# A nanobody on molybdopterin-guanine dinucleotide biosynthesis protein B

The starting design is a 114-residue nanobody (VHH) that rests all three CDR loops on molybdopterin-guanine dinucleotide biosynthesis protein B from Pontibacillus. Nothing here is measured by experiment: the structures and binding effects are computational predictions.

Target sequence: MREYPFVILQVVGYKNSGKTSVITSLIKALQKEGLKVGTLKHHGHGGEPDKLDHGTDSSRHFDAGAVVSGVEGEGVFQWNVREKSWSLDELLNLYQPLGLDVVLVEGYKSEPYPKWVLLRDDRDVKLLKEVKNIYGIVTSGTISHDSVPCVPREEEETYIRIIKNQIKGELDGK

Starting nanobody: QVQLVESGGGLVQVGGSLRLSCVVSGSTSSLNTMGWYRQAPGKRREMVADINVFGITNYAGSVKGRFTISRDNAKKTSYLQMNNVKPEDTGVYYCRLIGWGEYWGQGTQVTVSS

Residues are numbered sequentially along each chain, not by an antibody scheme.

The target's K132–Y135 loop runs through the middle of the site. The binder's N32 and T33 (CDR1) hydrogen-bond to its backbone, and D50 (CDR2) pairs with K132. On one side, the binder's F54 and I56 (CDR2) cover a largely nonpolar patch around target L128. On the other, CDR3 sets W100 beside target Y135 and reaches the N-terminal M1 with E102.

Each step mutates the reference, the best design so far, which is initially this one.

## Around the K132–Y135 loop

Step 1 combines W100Y and G101L in CDR3. The binder's W100 lies against target V7, L9, P114, Y135, Q166 and E170, and its backbone hydrogen-bonds to Y135; G101 only grazes target M1. For binding to the target, the pair is predicted to be very harmful. The variant has no reliable placement. Tyrosine may fill the site less fully than tryptophan, or leucine may crowd a turn that needs glycine.

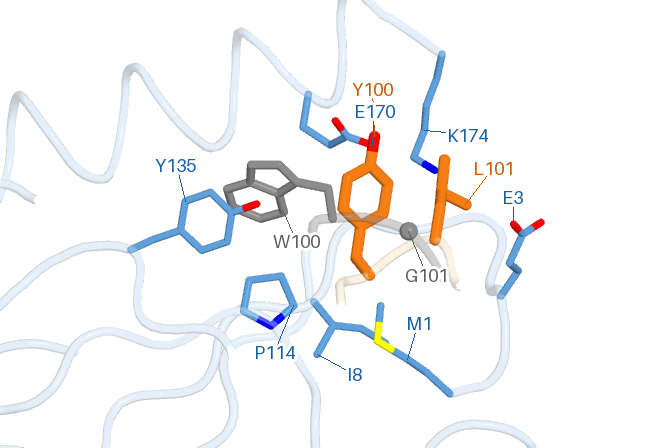
W100Y and G101L, overlaid on the reference pose near target M1, P114, Y135 and E170, with old side chains gray, new ones orange and target residues blue. Only one of the repeated predictions is pictured each time, with dashes for its possible hydrogen bonds; the text follows the consensus of the predictions, so the two can differ.

Step 2 is D50T, at the aspartate that forms a salt bridge with target K132. Should the binder carry it, its predicted affinity falls steeply. No convincing complex emerges. Threonine is uncharged, so the likely cost is leaving the lysine without its counter-charge.

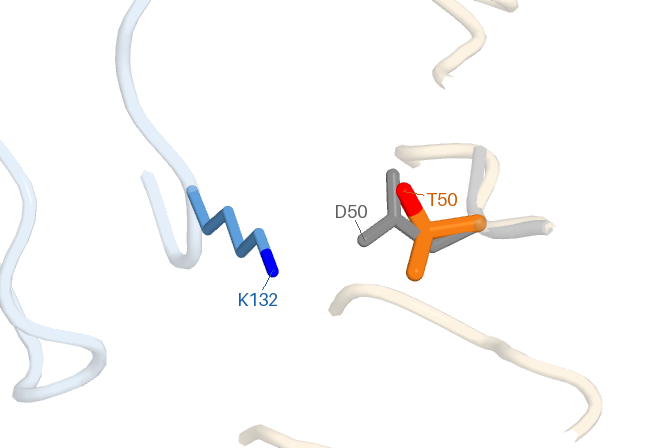
D50T, overlaid on the reference pose beside target K132.

Step 3 pairs N32S with F54R. The binder's N32 hydrogen-bonds to the backbone of target N133 and I134 and touches Y135, while F54 nestles among target L128, I134, I137, I143 and H145. The variant's modelled grip is far looser than before, and its position is uncertain. Serine may be too short for the backbone bonds, and arginine brings charge into a greasy patch; either could be responsible.

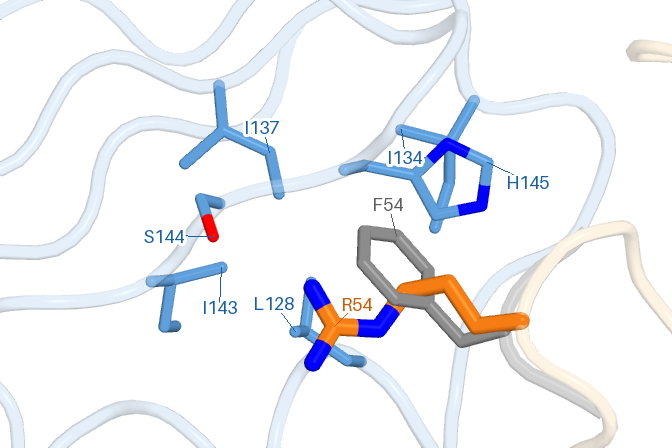
F54R, overlaid on the reference pose among target L128, I134, I137, I143 and H145.

Step 4 makes E102L. The binder's glutamate rests on target M1 and hydrogen-bonds to its backbone. Against the reference, the predicted advantage lies heavily with the reference. The variant finds no dependable pose. Leucine could touch a methionine but cannot hydrogen-bond through its side chain, which suggests that the polar interaction matters here.

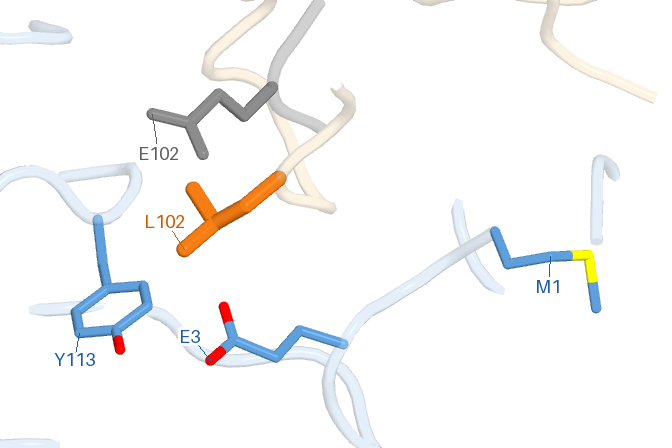
E102L near target M1, E3 and Y113.

## The L128 patch and its neighbors

Step 5 introduces I56F and I98Y. The binder's I56 contacts L128 and K129 on a target helix, and I98, in CDR3, contacts target P112, K132 and N133. The variant is computed to be affinity-enhancing and becomes the reference.

F56 keeps the same partners, while Y98 lies on P112 and K132 and bonds to N133 through its own backbone. CDR1 adjusts too: the binder's N32 gives up its bonds to the target loop, and L31 meets target Y135, S147 and V148. Aromatic rings plausibly cover proline, leucine and the stems of lysines better than isoleucine does, though neither mutation can be credited alone.

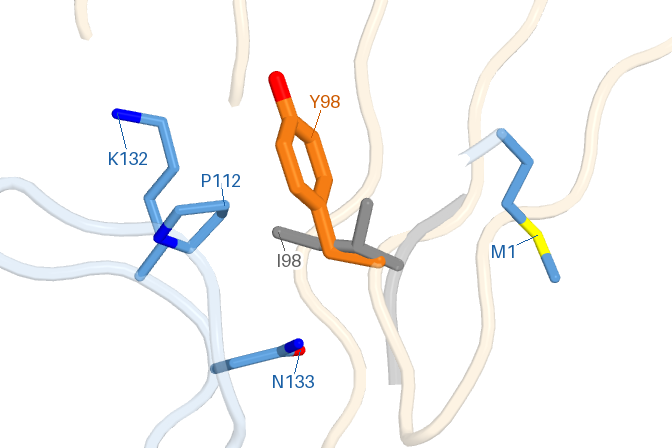
I98Y beside target M1, P112, K132 and N133.

Step 6 is F54S. The binder's ring at this point touches target L128, I134, I137, I143, H145 and V148. For binding, the mutation is predicted to be severely harmful. The complex can no longer be modelled with confidence, probably because a small polar side chain leaves the hydrophobic patch uncovered.

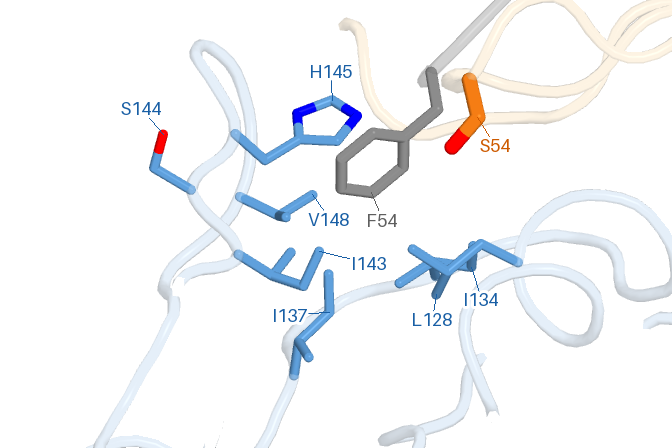
F54S facing target L128, I134, I137, I143, H145 and V148.

Step 7 changes the same phenylalanine by F54L and adds G99T, at a CDR3 residue whose backbone hydrogen-bonds to target N133. With these mutations, the binder's affinity is expected to rise, and both are carried forward.

L54 retains target L128, I134 and H145 but no longer reaches I137, I143 or V148. T99 preserves the backbone bond. The binder's N32 recovers its bonds to N133 and I134 as L31 withdraws. Position 54 thus seems to need nonpolar bulk but not necessarily a ring. The gain could come from better seating of CDR1 or from threonine stiffening CDR3.

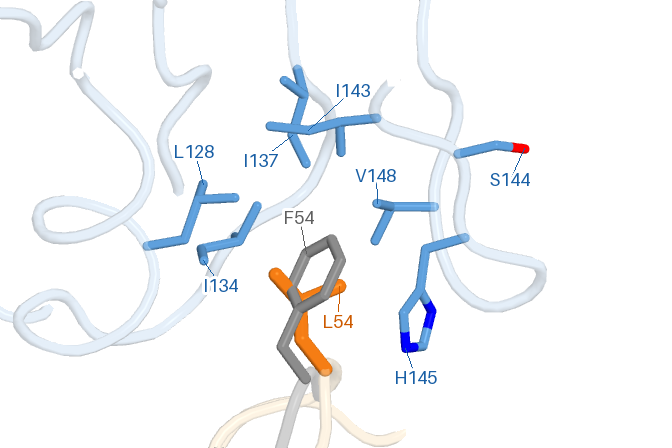
F54L among target L128, I134, I137, I143, H145 and V148.

Step 8 joins D50E and V53Y. The binder's D50 pairs with target K132, and V53 leans on target V148. The predicted grip is much looser than before. E50 still makes the salt bridge and Y53 touches both S147 and V148, but the binder's L54 loses target I134. One or both larger side chains may push CDR2 out of register; keeping the charge pair is evidently not enough.

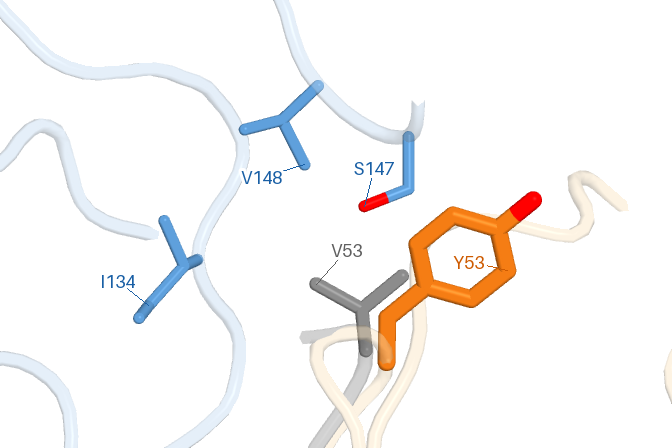
V53Y beside target I134, S147 and V148.

Step 9 makes V53S alone, again replacing the valine on target V148. In the computed comparison, the reference has the advantage. S53 hydrogen-bonds to target S147 through its backbone but gives up the V148 contact, suggesting that the small nonpolar contact is worth more.

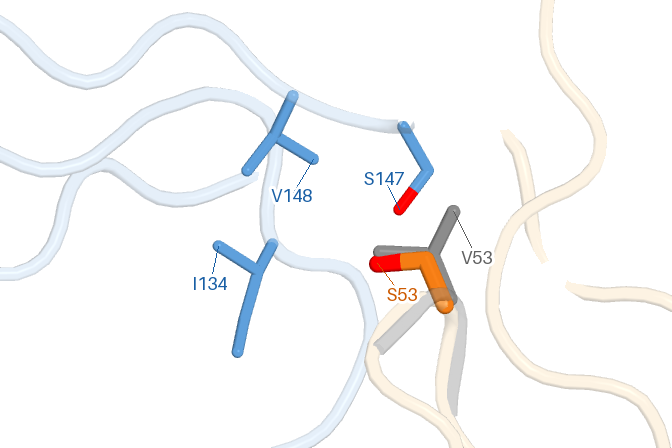
V53S beside target I134, S147 and V148.

Step 10 combines L54P and T99L. The binder's L54 touches target L128, I134 and H145, and the T99 backbone bonds to target N133. This variant is predicted to be affinity-lowering. P54 keeps I134 and H145 but misses L128, while L99 retains the backbone bond. The binder's V53 gains contact with target S147, and N32 loses its bond to N133. Proline's short reach is a plausible cause, although L99 may contribute.

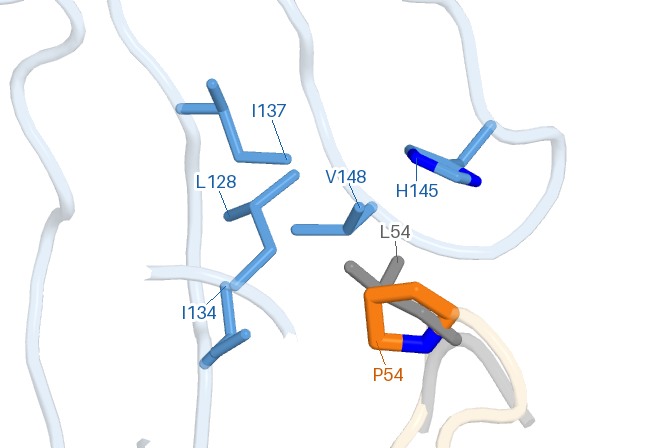
L54P among target L128, I134, I137, H145 and V148.

## The N-terminus and the N133 backbone

Step 11 is E102D, shortening the binder side chain that touches target M1 and bonds to its backbone. For binding, the change is predicted to be beneficial, and this variant becomes the reference. D102 keeps both interactions, and the binder's W100 regains the backbone bond to target Y135 that it had at the start. The shorter acid may hold CDR3 in a better position with less conformational freedom to lose.

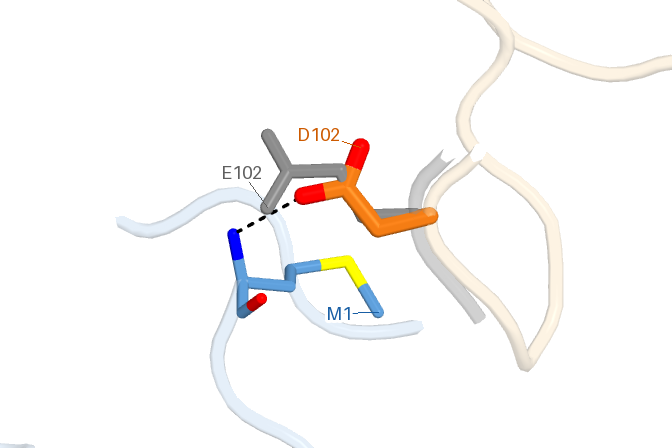
E102D beside target M1.

Step 12 pairs N32D with D102T. The binder's N32 bonds to the backbone of target N133 and I134, and D102 to that of M1. Should the binder carry both mutations, its computed affinity drops sharply.

D32 now hydrogen-bonds to target Y135 instead, and T102 only brushes M1. The binder's L31 and W100 add contacts, but V53 and L54 lose backbone bonds to target S147 and H145, and Y98 leaves M1. Aspartate cannot donate a hydrogen bond to a backbone carbonyl as asparagine can, and threonine lacks the carboxylate, so two anchors probably weaken together.

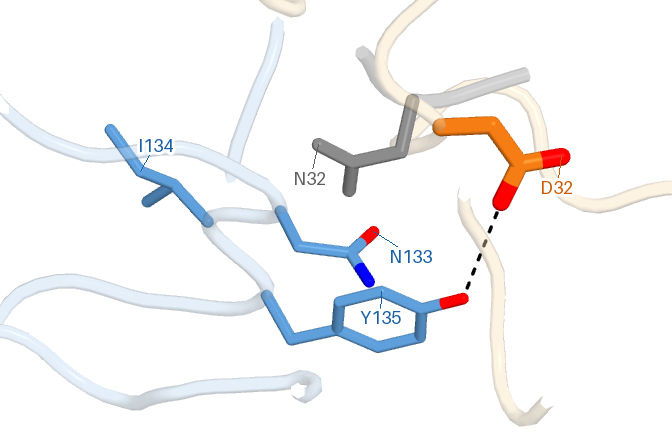
N32D beside target N133, I134 and Y135.

Step 13 makes N32L and W100V, replacing that same asparagine and the tryptophan that spans target V7, L9, P114, Y135, Q166 and E170. The modelled grip is far looser than before. L32 touches only Y135, and V100 lies against target M1 and E3, away from the tryptophan's site. The binder's V53, L54 and Y98 lose the same interactions as in step 12, while L31 and T33 gain others. The vacated site and the missing side-chain hydrogen bonds are both likely costs.

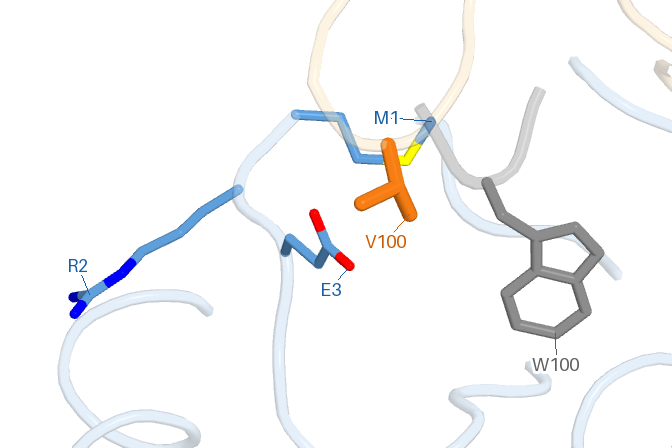
W100V near target M1, R2 and E3, with the old binder overlaid on the new pose.

Step 14 combines N32R and Y98F. The binder's N32 holds the target's N133–I134 backbone, and Y98 covers target M1, P112, K132 and N133. Against the reference, predicted binding is roughly a tie, and the reference stays.

R32 lies along N133 and Y135 and bonds to the backbone of target I134 and S147, while F98 keeps all of tyrosine's partners. The binder's W100 gains target I167, and V53 and L54 lose their backbone bonds. A long hydrogen-bond donor can apparently stand in for asparagine, and the hydroxyl at 98 looks dispensable, though opposing effects could cancel.

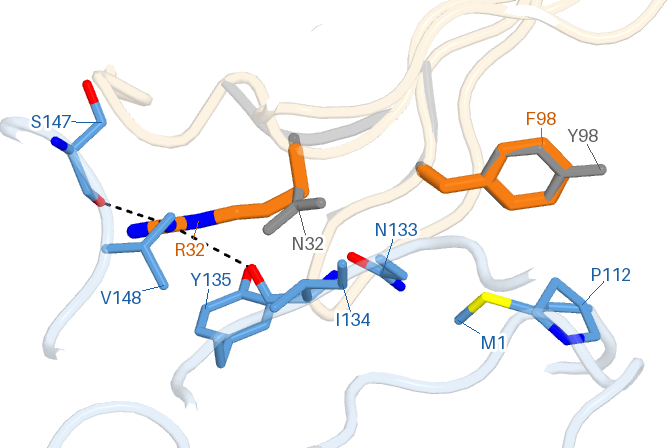
N32R and Y98F with target M1, P112, N133, I134, Y135 and S147.

Step 15 introduces L54G and Y98D. The binder's L54 contacts target L128, I134 and H145, and Y98 spreads across M1, P112, K132 and N133. The variant is computed to be strongly affinity-lowering, with no trustworthy pose. Both mutations strip away nonpolar surface, which probably outweighs any attraction between the new aspartate and target K132.

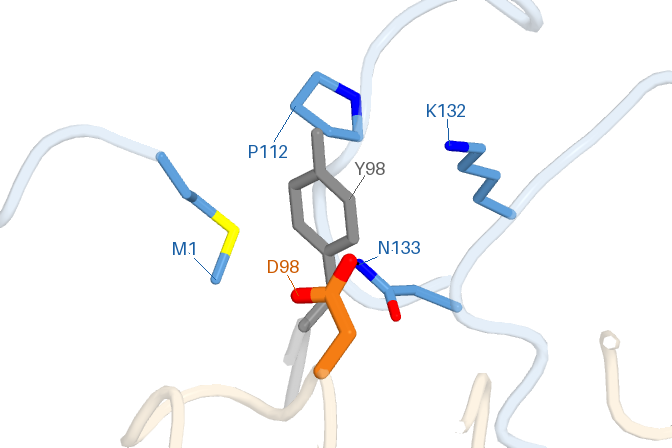
Y98D near target M1, P112, K132 and N133.

Step 16 is R96K, at a CDR3 arginine that makes only marginal contact with target M1. For binding, it is predicted to be harmful, and the reference is kept. K96 is just as peripheral, yet the binder's V53 and L54 lose their backbone bonds and Y98 leaves M1. The contacts at position 96 do not explain the result; arginine may help support the loops.

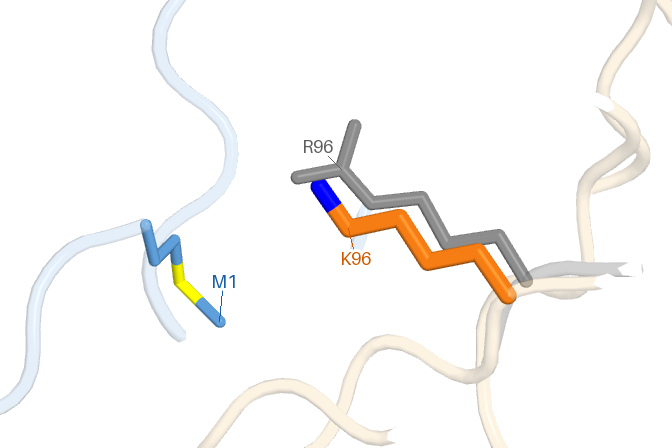
R96K near target M1.

## The whole interface

The best design is the one from step 11, carrying F54L, I56F, I98Y, G99T and E102D. It is predicted to bind far better than the starting nanobody, and its interface is modelled with confidence.

Final nanobody: QVQLVESGGGLVQVGGSLRLSCVVSGSTSSLNTMGWYRQAPGKRREMVADINVLGFTNYAGSVKGRFTISRDNAKKTSYLQMNNVKPEDTGVYYCRLYTWGDYWGQGTQVTVSS

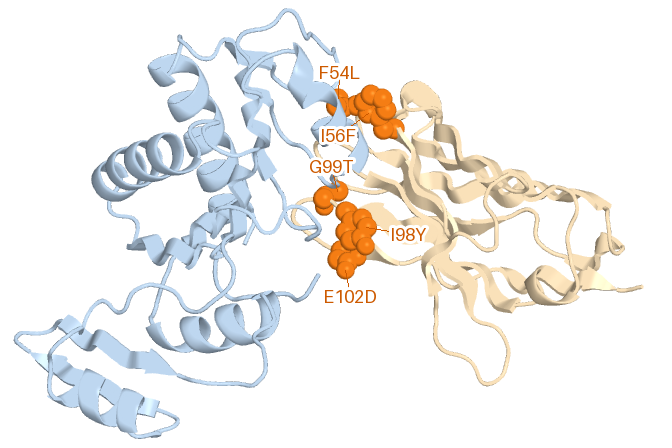
The final complex, with the target pale blue, the binder pale orange and side chains that differ from the start as orange spheres.

The predictions favor a binder with polar anchors flanked by well-fitted nonpolar side chains. The anchors are aspartate at binder position 50 for target K132, aspartate at 102 for the M1 backbone, and a hydrogen-bond donor at 32, asparagine or possibly arginine, that reaches the I134 backbone. Around them, the favored residues are leucine at 54 for the L128 and I134 patch, valine at 53 against V148, and tryptophan at 100 between the V7–L9 strand and the Q166–E170 helix. Aromatic rings at 56 and 98, threonine at 99 and arginine at 96 complete the preferred set.

The clearest things to avoid, each tested alone, are threonine at 50, leucine at 102, serine at 53 or 54, and lysine at 96. Paired mutations also caution against shrinking W100, putting charge, glycine or proline at 54, using an acid at 98, placing serine, aspartate or leucine at 32, and enlarging 50 and 53 together.